Biochemist: The target is a nucleotidyltransferase family protein from the PVC group.

Its sequence is: MTETELLVDCLCRLETAGIDYMLVGSMAGNYWGVPRSTHNIDFVIEYDETQVDAIVEAFQDDFFIQQISVAPGLRPPRQFNALDNRSALKVDFFRIAGDEYEFERFGRRKRITLFDQPAWIATAEDVLLQKLRWHTISPTDRQ

The starting minibinder is: MTKEEFFRLLNGSRERIRAFIRELLRHPKVTPPAREILEFLEEHIEDGPTREFIQILWVIKRLLQ

Structural biologist: Every structure and binding outcome here is computed, not measured.

Biochemist: What happens to affinity when R14Y goes into the binder's second helix?

Structural biologist: Predicted affinity holds about steady, so the starting design stays. An aromatic ring replaces a positive charge, but neither version settles convincingly on the target, so there are no contacts to compare.

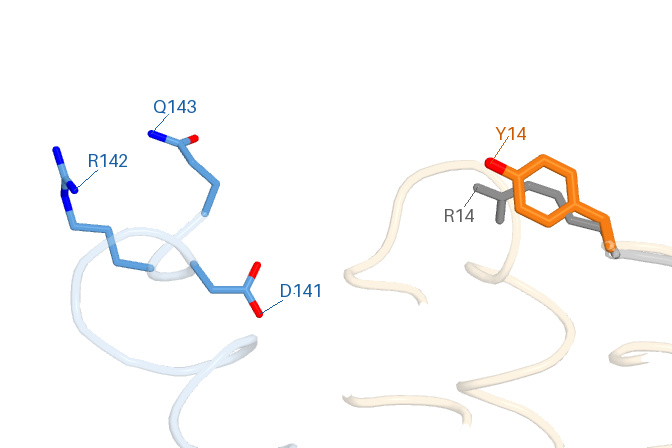
R14Y near the target's Asp141, Arg142 and Gln143, with the old side chain gray, the new one orange and target residues blue. Here and below, any dashes link polar atoms that lie close in one sampled model; some don't hold up in repeat predictions, and the text doesn't count them.

Biochemist: Would F53I, in the fourth helix, hurt how the binder sticks?

Structural biologist: No, it's predicted to have no real effect, and we don't keep it. The side chain becomes smaller but stays hydrophobic, and the binder's placement remains uncertain.

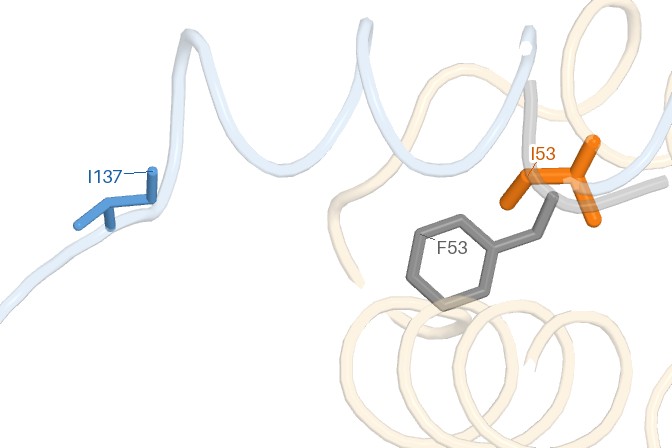
F53I with the target's Ile137.

Biochemist: Should I worry about I56V+V59S+L63I, all in that same helix?

Structural biologist: Yes, binding is predicted to worsen. Together they trim and reshape a hydrophobic stretch and add a hydroxyl. That may leave less surface to bury, but with no reliable complex I can't single out one substitution.

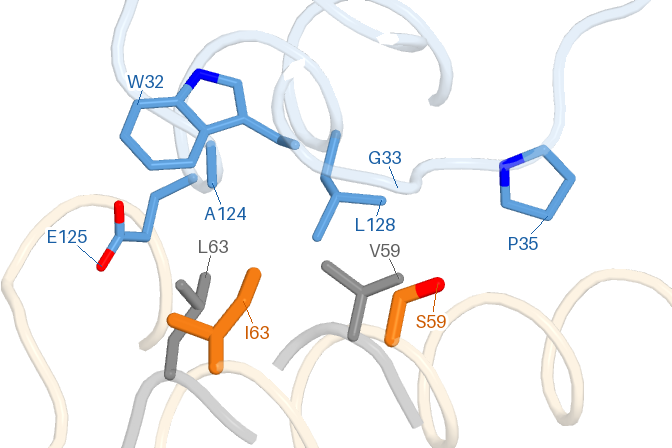
L63I and V59S with the target's Trp32, Gly33, Pro35, Ala124, Glu125 and Leu128.

Biochemist: Is D47V beneficial, detrimental or neutral?

Structural biologist: Neutral, by prediction. It removes a negative charge from the loop between the binder's third and fourth helices, and still no clear binding mode appears. We stay with the starting design.

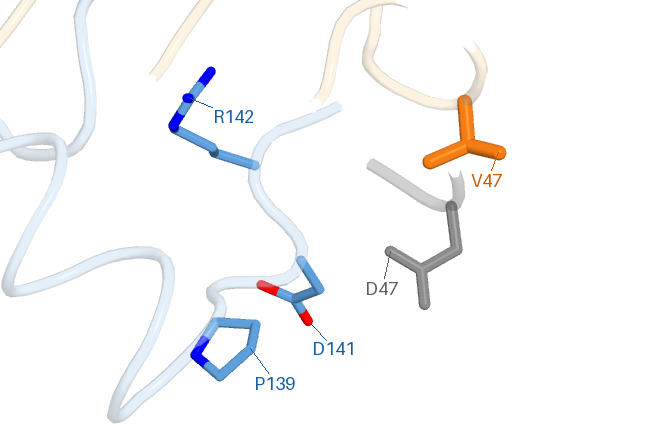
D47V near the target's Pro139, Asp141 and Arg142.

Biochemist: Is I37F+D47I+L63V better, worse or a tie?

Structural biologist: Worse, as modelled. The third helix gains a bulky ring, the loop loses its charge, and the fourth helix gets a shorter side chain. Neither design docks dependably, so contacts can't explain the loss.

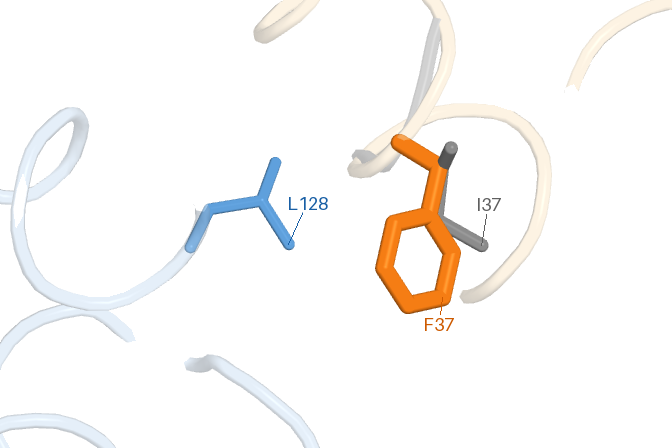
I37F with the target's Leu128, the old binder laid onto the new pose.

Biochemist: Does Q55H undermine the best design so far?

Structural biologist: Yes, it's expected to weaken binding. In the fourth helix, a flexible amide gives way to a ring with different reach and hydrogen-bonding geometry. That could matter, but there is no trustworthy interface to check it against.

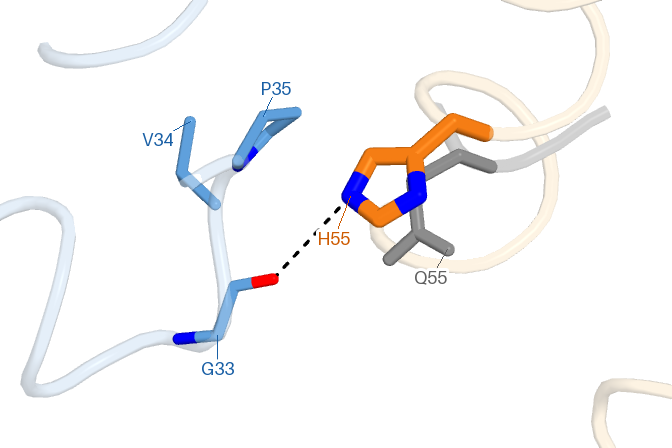
Q55H with the target's Gly33, Val34 and Pro35.

Biochemist: How does affinity respond to R14Q?

Structural biologist: The computed affinity hardly moves, the placement stays unresolved, and we leave it out. Arginine, tyrosine and glutamine fare alike, which suggests the binder's position 14 matters little in this design.

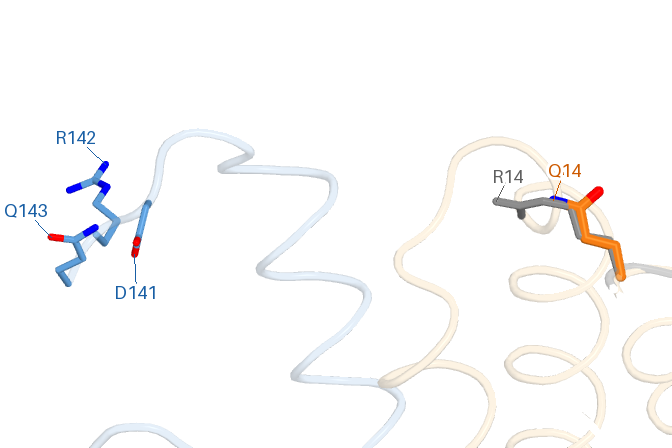
R14Q near the target's Asp141, Arg142 and Gln143.

Biochemist: Would R14K+T31D+I60V hurt binding?

Structural biologist: Yes, it's predicted to hurt. Lysine preserves the charge at 14, aspartate adds a negative charge to the loop before the third helix, and valine shortens a side chain in the fourth. With no settled complex, the cause is open. The starting design remains the best design so far.

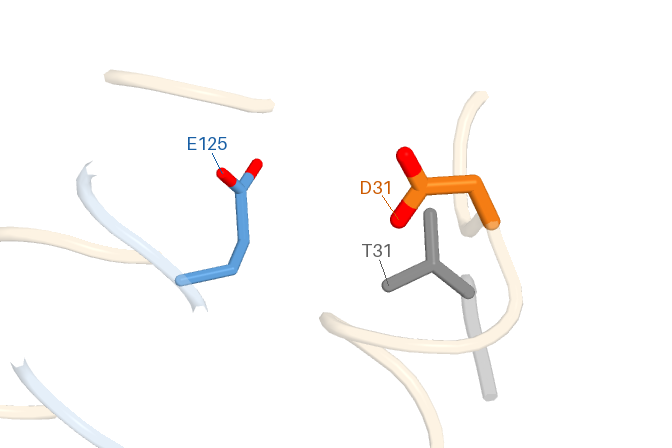
T31D with the target's Glu125.

Biochemist: Is L41I+I56Y+V59I cause for concern?

Structural biologist: No, it should enhance binding, and it becomes the best design so far. The binder now takes up a well-defined position. From its fourth helix, Tyr56 lies against the target's Leu128, Lys131 and Leu132, while Ile59 meets the target's Val34 and Leu128. Ile41, in the third helix, makes no consistent contact.

Larger side chains at 56 and 59 plausibly cover this hydrophobic patch more fully, and a ring can rest on the hydrocarbon part of a lysine too. The three substitutions arrive together, though, so this step can't divide the credit.

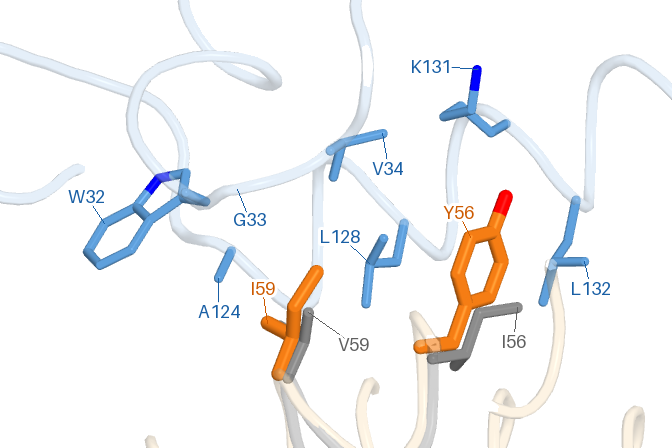
V59I and I56Y with the target's Trp32, Gly33, Val34, Ala124, Leu128, Lys131 and Leu132.

Biochemist: Which label fits I60A: beneficial, detrimental or neutral?

Structural biologist: Strongly detrimental, in the prediction. The binder's Ile60 only grazes the target's Leu128, yet with alanine the defined binding mode disappears. So light a contact doesn't explain so large a loss. Perhaps isoleucine also supports neighboring side chains or the binder's own fold.

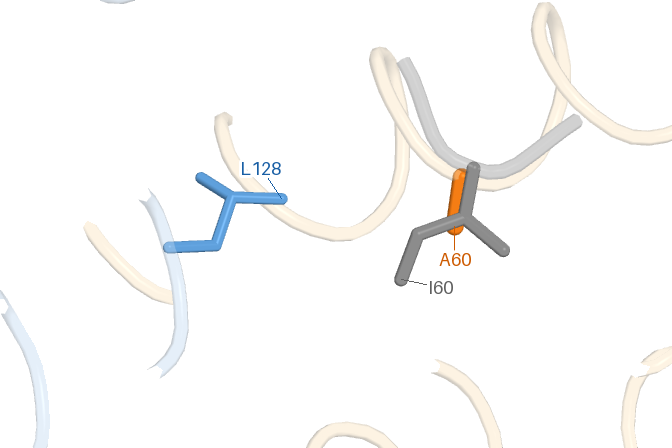
I60A with the target's Leu128.

Biochemist: Better, worse or a tie for I59W?

Structural biologist: Predicted to be far worse. The binder's Ile59 fits against the target's Val34 and Leu128, whereas the tryptophan variant has no reliable placement. Tryptophan is hydrophobic too, so I infer its broad, rigid ring is too large for that space.

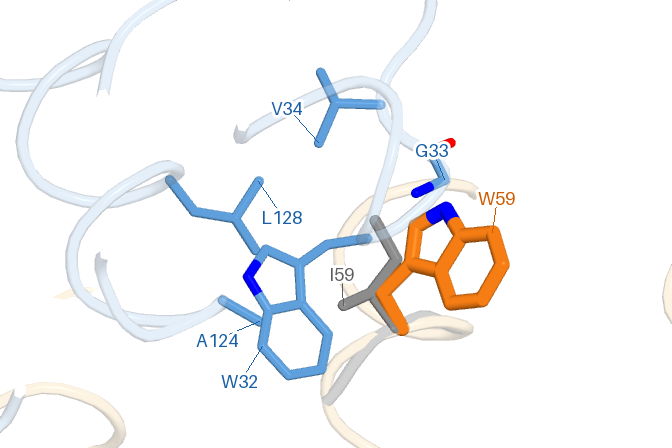
I59W laid onto the earlier design's pose, with the target's Trp32, Gly33, Val34, Ala124 and Leu128.

Biochemist: Does I37V undermine what the best design so far does well?

Structural biologist: No, it builds on it with a large predicted gain, and we carry it forward. From the third helix, the binder's Ile37 touches the target's Glu125, Leu128, Leu129 and Leu132. Val37 keeps all three leucines and lets go of the glutamate. Meanwhile the binder's Ile60 settles properly against Leu128.

Removing one methyl group may relieve crowding and let both helices seat more snugly. That would fit the earlier loss with phenylalanine here, though other substitutions accompanied it.

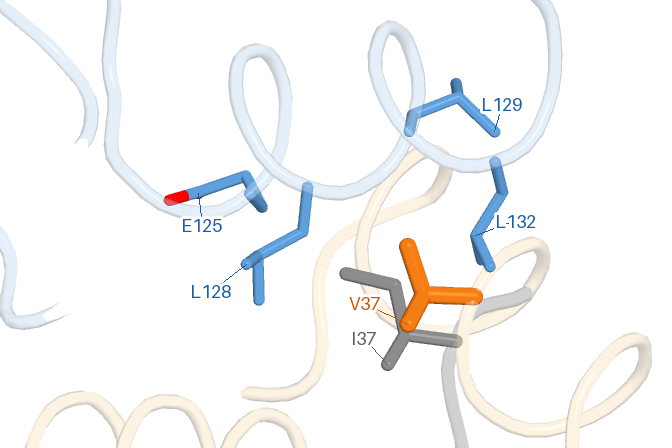
I37V with the target's Glu125, Leu128, Leu129 and Leu132.

Biochemist: What does P33T do to affinity?

Structural biologist: Predicted affinity rises, making this the best design so far. Near the start of the binder's third helix, Pro33 rests against the target's Arg108 and Glu125. Thr33 sits against Glu125 and Asp126 instead, and the binder's Tyr56 gains a contact with the target's Val34.

A small polar side chain may suit those acidic neighbors, and dropping the proline ring may let the binder shift a little. No hydrogen bond from Thr33 is evident, so I wouldn't credit one.

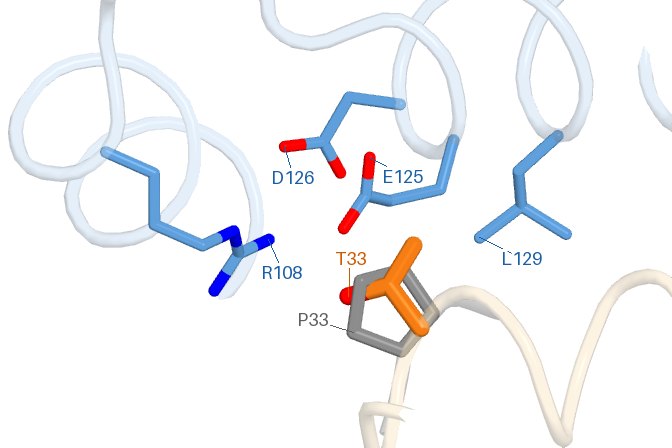
P33T with the target's Arg108, Glu125, Asp126 and Leu129.

Biochemist: Would T33S+Q55R+Y56V hurt the binder's hold?

Structural biologist: Yes, it's predicted to hurt badly, and the binder no longer docks convincingly. Serine lacks the methyl that Thr33 carries beside the target's Glu125 and Asp126. Arginine replaces the binder's Gln55, which hydrogen-bonds to the backbone of the target's Gly33 and touches Pro35. Valine replaces a tyrosine spanning the target's Val34, Leu128, Lys131 and Leu132. Any of these could contribute.

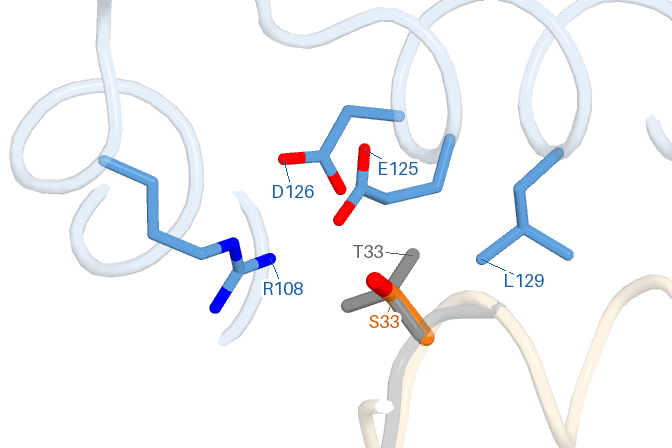
T33S laid onto the earlier design's pose, with the target's Arg108, Glu125, Asp126 and Leu129.

Biochemist: Should I be worried about Y56N on its own?

Structural biologist: Yes, modelled binding worsens, so tyrosine stays. The binder's Asn56 still reaches the target's Leu128 but loses Val34, Lys131 and Leu132. A short polar amide apparently can't cover the surface that the ring does. This supports a real contribution from tyrosine, and fits the poor showing of both combinations containing Val56.

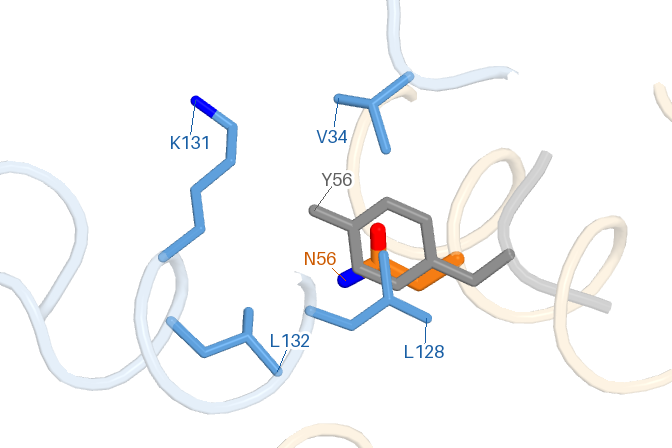
Y56N with the target's Val34, Leu128, Lys131 and Leu132.

Biochemist: Would you call I59T beneficial, detrimental or neutral?

Structural biologist: Detrimental, by a wide predicted margin. The binder's Ile59 bridges the target's loop residues Gly33 and Val34 and its helical Leu128. Thr59 retains only Leu128. Threonine is branched like isoleucine but shorter, and it brings a hydroxyl into nonpolar surroundings. Taken with the tryptophan result, that suggests this spot selects for both size and hydrophobicity.

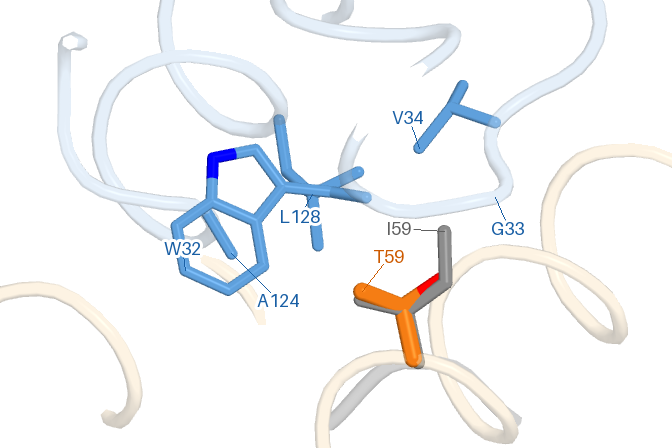
I59T with the target's Trp32, Gly33, Val34, Ala124 and Leu128.

Biochemist: Does I41V come out better, worse or tied?

Structural biologist: Worse, in the prediction, so we keep isoleucine. Either side chain at the binder's position 41 just brushes the target's Leu132, so the contacts don't account for the difference. The extra methyl may help packing within the binder.

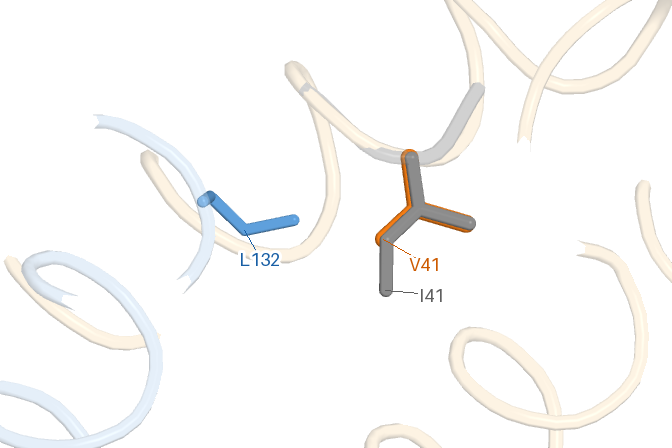
I41V with the target's Leu132.

Biochemist: Does E52R+I59R+L63T undermine the best design so far?

Structural biologist: Yes, predicted binding drops sharply, and the placement becomes uncertain. All three sit in the fourth helix. The binder's Glu52 only skims the target's His135, but Ile59 nestles against Gly33, Val34 and Leu128, and Leu63 against Trp32 and Ala124. A long charged side chain and a short polar one seem ill suited to those two hydrophobic sites, though the charge reversal at 52 could also play a part.

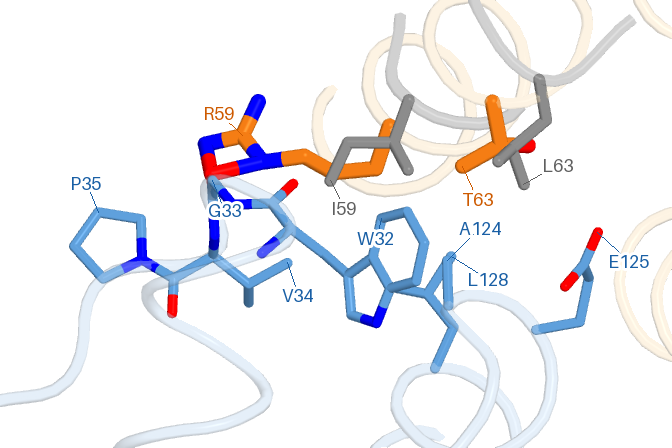
I59R and L63T with the target's Trp32, Gly33, Val34, Pro35, Ala124, Glu125 and Leu128.

Biochemist: Which design is best overall?

Structural biologist: The one carrying P33T+I37V+L41I+I56Y+V59I. It is predicted to bind far better than the starting design, with a confidently modelled interface.

Its sequence is: MTKEEFFRLLNGSRERIRAFIRELLRHPKVTPTAREVLEFIEEHIEDGPTREFIQYLWIIKRLLQ

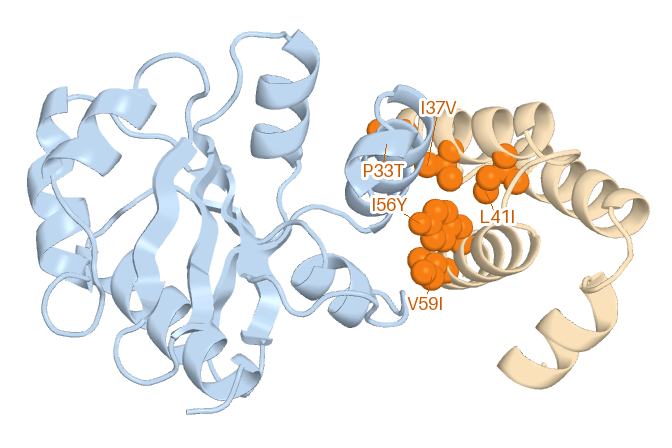
The whole final complex, with the target pale blue, the binder pale orange and side chains that differ from the start as orange spheres.

Biochemist: So what does this target want from a binder?

Structural biologist: The predictions favor close hydrophobic coverage of the target's Leu128, Leu129 and Leu132 and the nearby Val34. On the binder, that means a compact valine at 37, a broad tyrosine ring at 56, and isoleucines at 59 and 60. All four touch the target's Leu128. Isoleucine also beats valine at 41, despite little direct contact.

Around that center, the binder's Phe40 and Phe53 meet the target's Leu132, and its Leu63 covers Trp32 and Ala124. At the polar rim, threonine is favored over proline at the binder's position 33, beside the target's Glu125 and Asp126. The binder's Thr31 hydrogen-bonds to Glu125, its Gln55 hydrogen-bonds to the backbone of Gly33, and its Glu36 forms a salt bridge with Arg133. Apart from Thr33, these surrounding residues are never changed singly in a well-placed binder, so their individual worth is less certain.

The predictions argue against extra bulk at the binder's position 37, a short polar residue at 56, an oversized or polar one at 59, and cutting 60 down to alanine. They favor nonpolar side chains sized to each spot, where a single methyl group can matter in either direction.